# Reshaping a minibinder for a Paenibacillus DUF1934 protein

The target is a DUF1934 domain-containing protein from Paenibacillus. Its binding site combines strands bearing aromatic and aliphatic side chains, a loop carrying a phenylalanine, and several acidic residues.

The target sequence: MATGTTVQLTVESRHDGETYVQQVEGSLYRKEGTVYLRYPETDEAMGRTMTTVKIVPMEVKIIRHGEVESDQMFMVGRKLPGTYRTPFTALSLETDTQRIEADIAENTGKLQLNYDLYVNGELAGNYTIKMNYQEV

The starting design, a helical minibinder of 70 residues: MSEERRRRLREAVRRRAEEKGLDPEEYVRRALRYLFFFRSRRTSARILAEFFGMSEEDAEEILREVEEER

A model of the two together, with the target as the first chain:
């Protein structure tokens, strides 16, 4: 496994006025114009799960492996399919992305995603994900 | 939730728990934990209702009971 630069990461997820924040040490990789941010989930809901955020111009992908297997892709103006699988259930996701903001520098970075989430074809709500990282 | 509904739910849960090799209470608690990902009781209730074939009202009651036990 390739190692990247160690970063301190803050991940904020907001839905319906409810906010969940996690702070965790993760890794930042760069390869061929793509930025990868990888961290272990600390959210009890995820169990032992590693999350990888893949950032390219105008597209973000969030992939989870472990107790939760998930895949979500974000492109502004696109409603894209995804999945959320646990040992107990498998769900079809769709993300209708309204905004992607990425300010990625060598030692620090910010990412914000705003989107509507559909679960098994029905609207679940509007979500905001904000990630901030800083090299340690 | 009525006694008849509770019994049918327990049977459905027991059956699924046996498929996974878990006791019913542990199965429910673990399954529900992953649904907190959505940060929405209504969404979690809908998913739970679809998964077990129950009403959303019954699913919401189960979620409330589980949250109160924590």

All structures and binding outcomes here are computer predictions, not measurements. Each candidate is made from the best design so far, called the template, and compared with it. Replacements are always in the binder.

## Arg33 to Leu, Arg46 to Asn

Arg33 rests against the target's Glu44, while Arg46 forms a salt bridge with target Glu122 and a hydrogen bond to the Val119 backbone. Replacing both is predicted to impair binding. The candidate cannot be placed reliably, but losing positive charge beside acidic residues is a plausible cause.

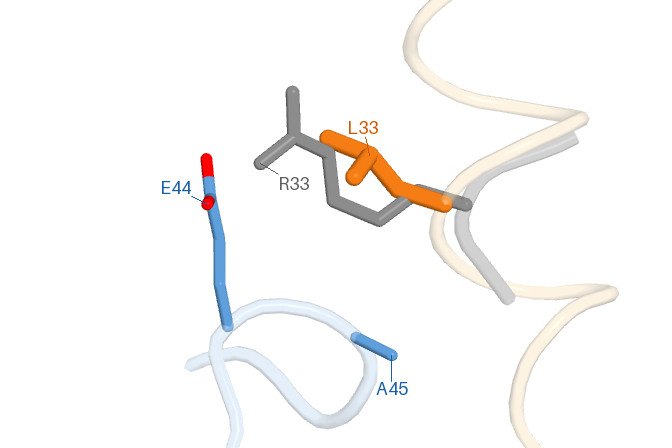
Arg33 to Leu, with the old side chain in gray, the new one in orange, and target Glu44 and Ala45 in blue. Only one of the repeated predictions is pictured each time, with dashes for its possible hydrogen bonds; the text follows the consensus of the predictions, so the two can differ.

## Tyr34 to Gln, Arg46 to Glu

Tyr34 lies against target Val68, Thr86, Pro87 and Phe88 and hydrogen-bonds to Glu67; Arg46 pairs with target Glu122. These replacements are predicted to be very harmful. No dependable pose emerges, though glutamine lacks the ring's broad surface, and glutamate could repel Glu122.

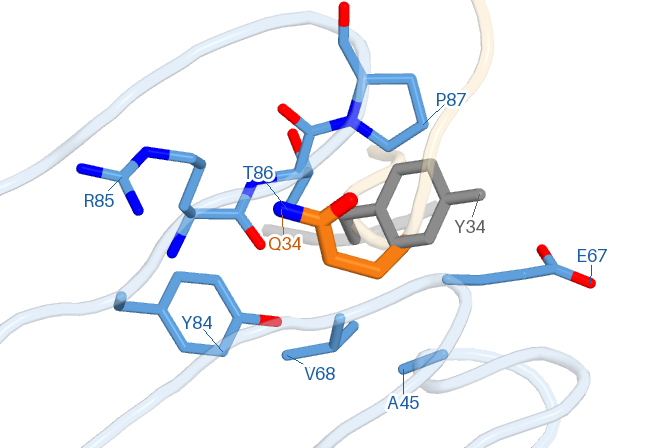
Tyr34 to Gln, overlaid on the template's pose, near target Glu67, Val68, Tyr84 and Thr86.

## Tyr34 to Gln, Phe38 to Val, Phe51 to Ile

Phe38 nestles among target Tyr84, Leu91, Leu93, Leu117 and Val119, while Tyr34 and Phe51 both touch target Phe88. The candidate is predicted to impair binding severely. Its placement is uncertain. Removing three aromatic rings probably sacrifices much of the packing, although their shares cannot be separated.

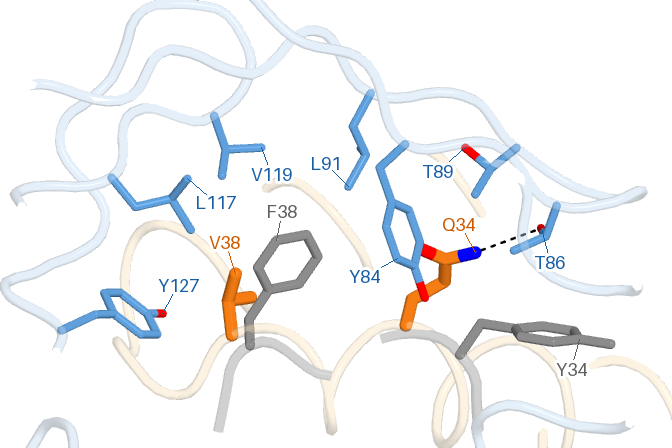
Tyr34 to Gln and Phe38 to Val, with target Tyr84, Thr86, Leu91, Leu117 and Val119.

## Phe36 to Ile, Phe37 to Met

Phe36 only grazes target Ala45, whereas Phe37 presses against target Met46, Arg64 and Tyr84. Although both positions stay hydrophobic, the predicted harm is large. There is no trustworthy pose to inspect, but Phe37's fuller engagement makes its loss the likelier cause.

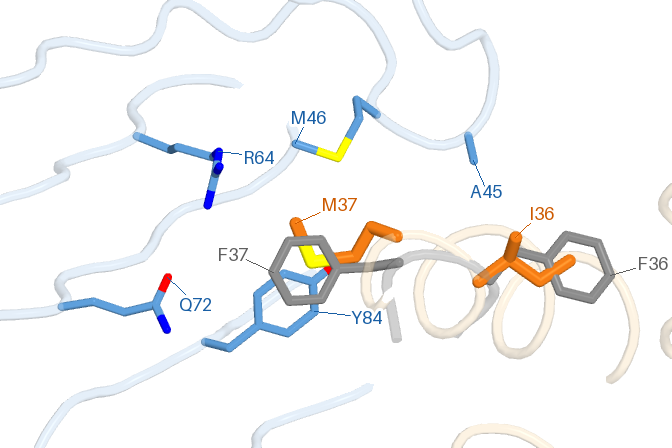
Phe37 to Met and Phe36 to Ile beside target Ala45, Met46, Arg64 and Tyr84.

## Ala31 to His, Phe36 to Arg, Ala49 to Gly

Ala31 touches target Phe88, Phe36 brushes target Ala45, and Ala49 has no lasting contact. Together, the replacements are predicted to improve binding, and this candidate becomes the template.

His31 offers Phe88 a ring in place of a methyl group, Arg36 forms a salt bridge with target Glu44, and Gly49 stays out of contact. Either fuller packing or the charge pair could explain the gain.

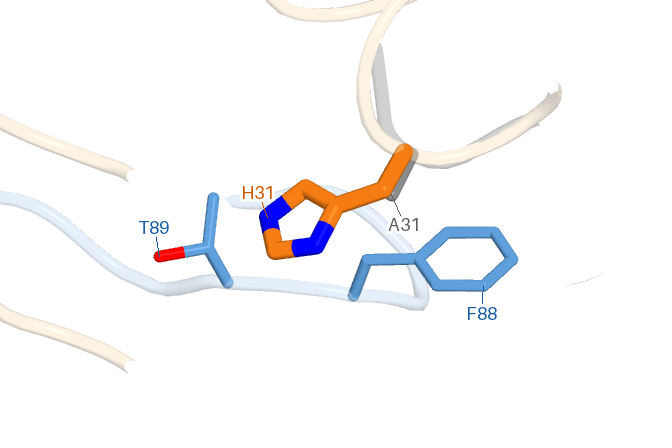
Ala31 to His next to target Phe88 and Thr89.

## Lys20 to Phe, Tyr27 to Phe

Lys20, in the first helix, hydrogen-bonds to the backbone of target Pro87. Tyr27, in the second, leans on target Phe88. This pair is predicted to be helpful, and both replacements are carried forward.

Each new ring meets Phe88. A more complete hydrophobic enclosure of that loop residue seems to outweigh the lost hydrogen bond.

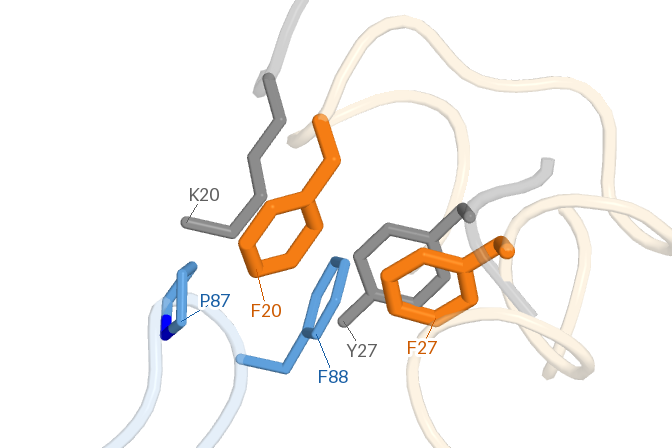
Lys20 to Phe and Tyr27 to Phe with target Pro87 and Phe88.

## Phe27 to Trp, Tyr34 to Met

Phe27 touches target Phe88, and Tyr34 spans from that same loop to target Glu67 and Val68. Predicted binding is greatly impaired. Trp27 still reaches Phe88, but Met34 gives up the Glu67 hydrogen bond and the contacts with Val68, Pro87 and Phe88. That points to position 34, though tryptophan's bulk may contribute.

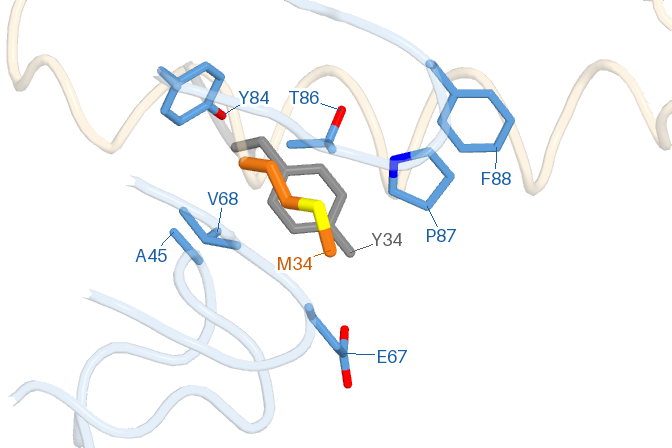
Tyr34 to Met among target Glu67, Val68, Thr86, Pro87 and Phe88.

## His31 to Gly, Arg39 to Phe, Arg46 to Lys

His31 sits against target Phe88. Arg39, in a binder loop, touches target His15 and Tyr20 and pairs with Asp43, while Arg46 holds target Val119 and Glu122. The combination is predicted to be very harmful.

The binder shifts: Phe39 lands on the hydrophobic patch around target Leu91, and Phe37 leaves target Arg64 and Tyr84. Gly31 scarcely reaches Phe88, and Lys46 keeps only the salt bridge. The new ring may draw the binder into a poorer overall fit.

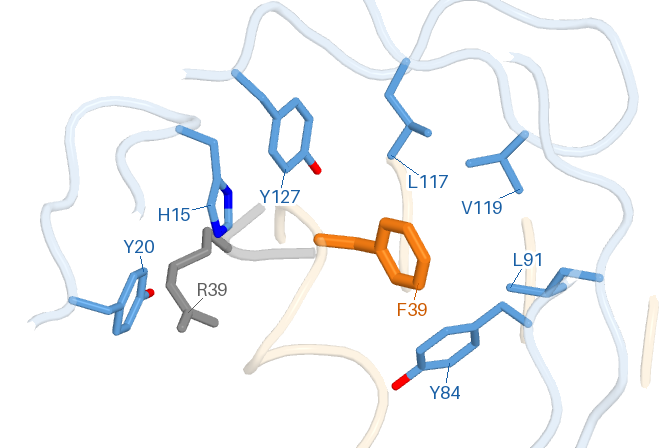
Arg39 to Phe with target His15, Tyr20, Tyr84, Leu91, Leu117 and Val119.

## Tyr34 to Trp, Phe37 to Ser, Arg46 to Lys

Tyr34 and Phe37, about a helical turn apart, both contact target Tyr84, and Arg46 bonds to target Val119 and Glu122. Changing all three is predicted to impair binding sharply. The model settles on no clear arrangement. Tryptophan may crowd its site, while serine is probably too small to stand in for a ring.

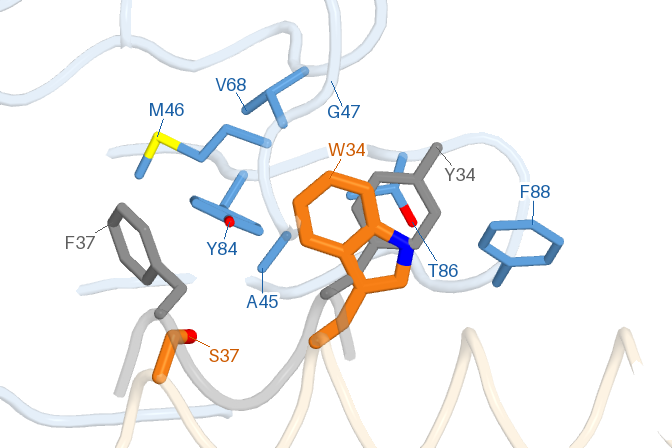
Tyr34 to Trp and Phe37 to Ser near target Met46, Val68, Tyr84 and Phe88.

## Arg33 to Asn, Tyr34 to Arg

In the template, Arg33 lies along target Glu44 and Tyr34 hydrogen-bonds to target Glu67. The replacements are predicted to be harmful. Both new residues bond to the Glu44 backbone, and Arg34 forms a salt bridge with Glu67, but its packing no longer includes target Val68, Pro87 or Phe88. Added polar contacts apparently cannot make up for the ring's fit.

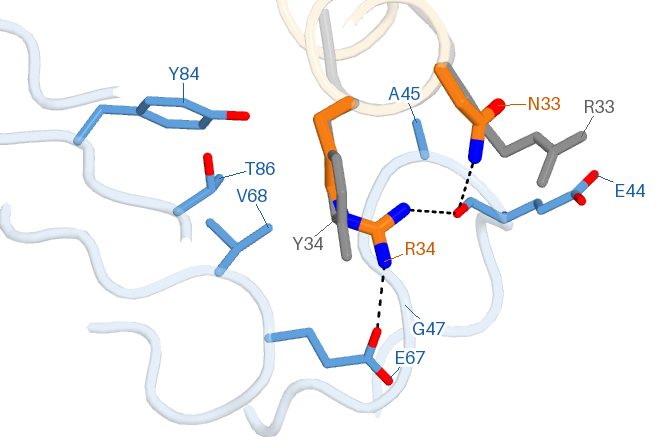
Tyr34 to Arg and Arg33 to Asn with target Glu44, Glu67, Val68 and Thr86.

## His31 to Gln, Arg33 to Ser, Tyr34 to Phe

His31, Arg33 and Tyr34 meet target Phe88, Glu44 and Glu67, respectively. The prediction is impaired binding. Gln31 keeps Phe88 and adds a hydrogen bond to target Thr89, while Ser33 makes only glancing contact. Phe34 preserves tyrosine's packing but cannot hydrogen-bond to Glu67, so the missing hydroxyl is a reasonable suspect, though it is not tested alone.

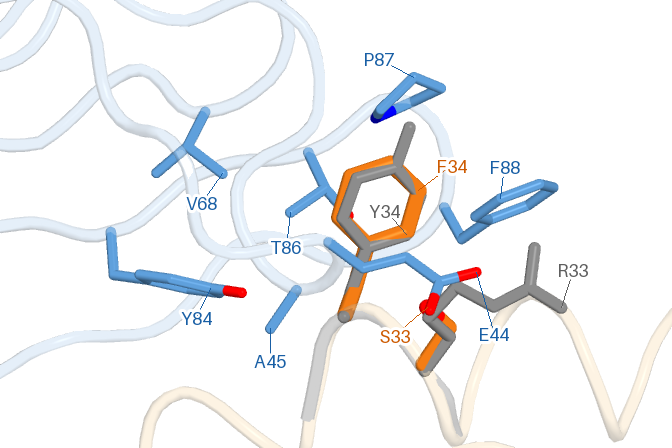
Tyr34 to Phe and Arg33 to Ser beside target Glu44, Val68, Thr86 and Phe88.

## Arg39 to Glu, Ser40 to Asp

Arg39 forms a salt bridge with target Asp43, and its loop neighbor Ser40 skims target His15. Making both acidic is predicted to do substantial harm. Glu39 still touches target His15 and Tyr20, but the salt bridge disappears, and Asp40 sits near target Asp16. Charge repulsion is the likely problem.

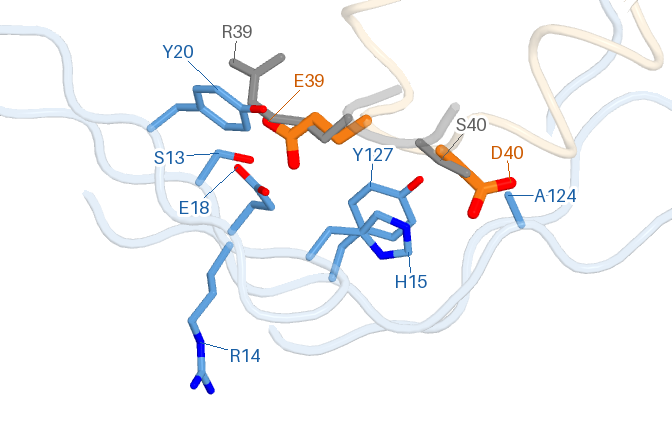
Arg39 to Glu and Ser40 to Asp with target His15, Glu18 and Tyr20.

## Phe27 to Trp, Phe38 to Leu

Phe27 rests on target Phe88, while Phe38 covers the target's hydrophobic strands around Leu91 and Leu117. This candidate is predicted to impair binding. Trp27 retains its partner, but Leu38 loses the packing and keeps just a backbone hydrogen bond to target Tyr127. Leucine appears too short to fill the space, although Trp27 may share the blame.

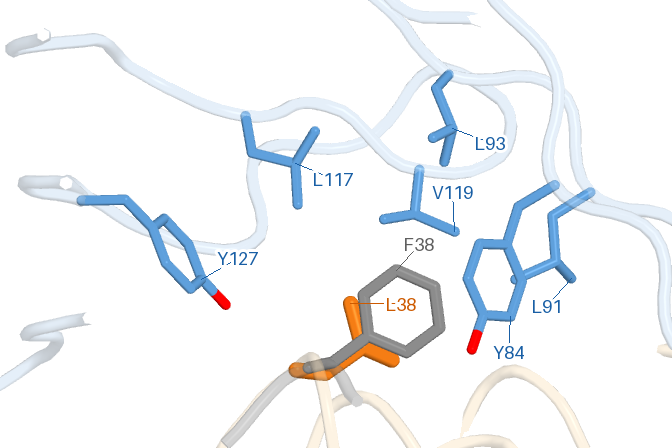
Phe38 to Leu among target Tyr84, Leu91, Leu93, Leu117, Val119 and Tyr127.

## Tyr34 to Phe, Arg46 to Met

Tyr34 hydrogen-bonds to target Glu67, and Arg46 links the target's Val119 backbone with Glu122. A large impairment of binding is predicted. Phe34 and Met46 still lie against these partners, but their side chains form neither the hydrogen bonds nor the salt bridge. Packing alone seems insufficient for this pair of positions.

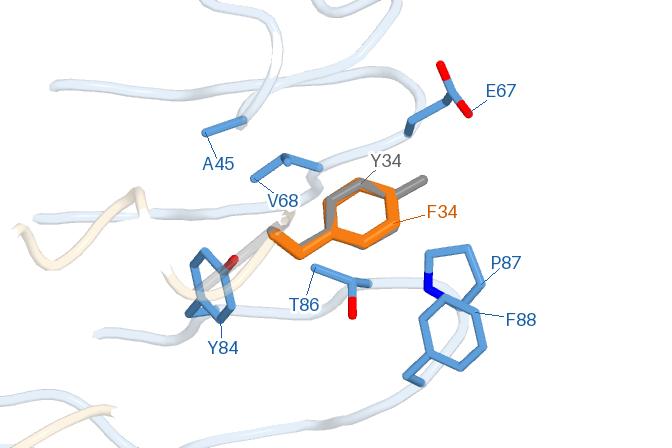
Tyr34 to Phe with target Glu67, Val68, Thr86, Pro87 and Phe88.

## Arg33 to Gly, Leu63 to Val

Arg33 touches target Glu44; Leu63, in the fourth helix, has no persistent target contact. The pair is predicted to improve binding and enters the template.

Gly33 hardly reaches target Ala45, and Val63 stays off the interface. Tyr34 gains contact with Ala45 and Phe51 settles against target Phe88 and Thr89, while Phe37 loses target Met46. Removing a long side chain may let the binder seat differently, but the contacts offer no clear explanation.

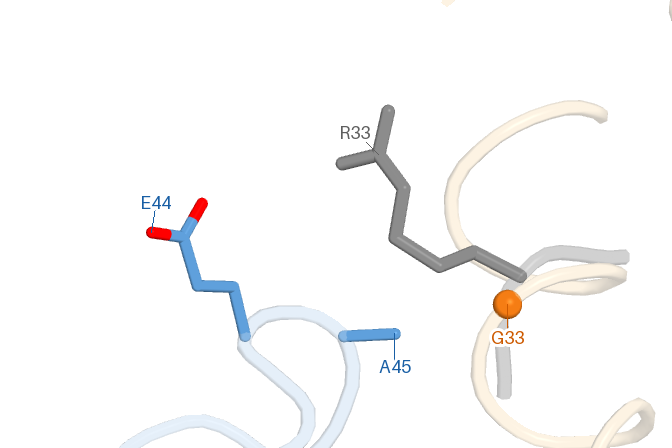
Arg33 to Gly beside target Glu44 and Ala45.

## Val28 to Leu, Ser40 to Asn, Ile47 to Val

Val28 has no regular target partner, Ser40 lightly brushes target His15 and Tyr127, and Ile47 covers target Leu91 and Val119. These replacements are predicted to be harmful. Asn40 adds hydrogen bonds to target His15 and the Ala124 backbone, Leu28 remains out of contact, and Val47 loses Val119. The lost hydrophobic contact may cost more than the new bonds return.

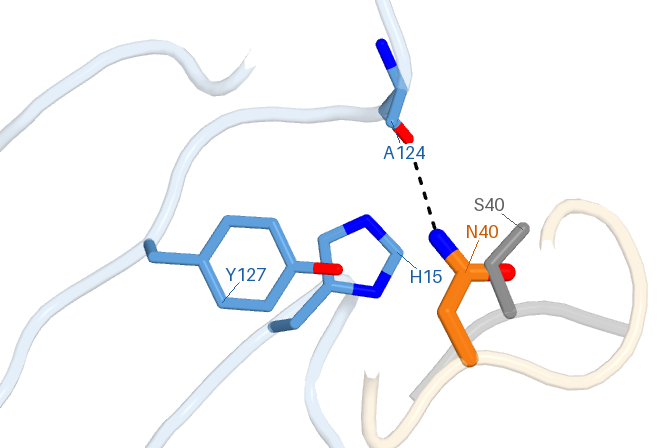
Ser40 to Asn with target His15, Ala124 and Tyr127.

## The final design

The best design is the template made by Arg33 to Gly and Leu63 to Val, which also inherits Lys20 to Phe, Tyr27 to Phe, Ala31 to His, Phe36 to Arg and Ala49 to Gly. Its predicted binding is greatly improved over the start, and the interface is modelled with confidence.

Its sequence: MSEERRRRLREAVRRRAEEFGLDPEEFVRRHLGYLRFFRSRRTSARILGEFFGMSEEDAEEIVREVEEER

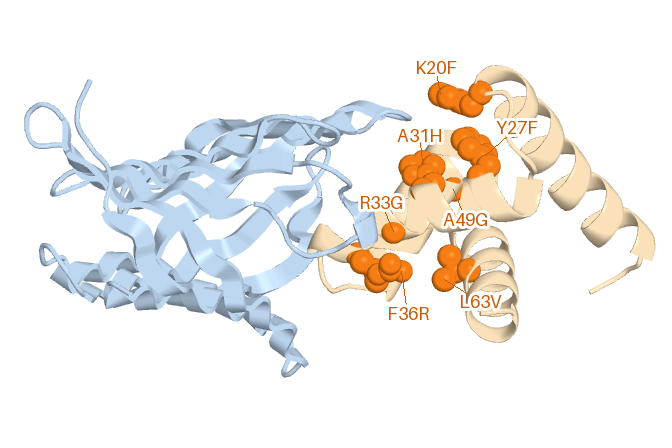
The final complex, with the target in pale blue, the binder in pale orange, and side chains that differ from the start as orange spheres.

## What this target wants

The predictions favor an aromatic core on the binder's second helix. Tyr34 supplies both a ring for the target loop and a hydroxyl for Glu67, Phe37 meets target Arg64 and Tyr84, and Phe38 covers the hydrophobic strands with help from Ile47. Around target Phe88, they favor a ring-rich enclosure that includes binder Phe20, Phe27, His31 and Phe51.

Near the target's acidic residues, the favored designs keep arginine at binder positions 36, 39 and 46, with Arg46 providing both a salt bridge and a hydrogen bond to the target backbone. Position 33 can do without a side chain.

The predictions argue against replacing Tyr34 or Arg46, shrinking the hydrophobic anchors, or making binder positions 39 and 40 acidic. Because every candidate combines replacements, these preferences for individual positions remain inferences.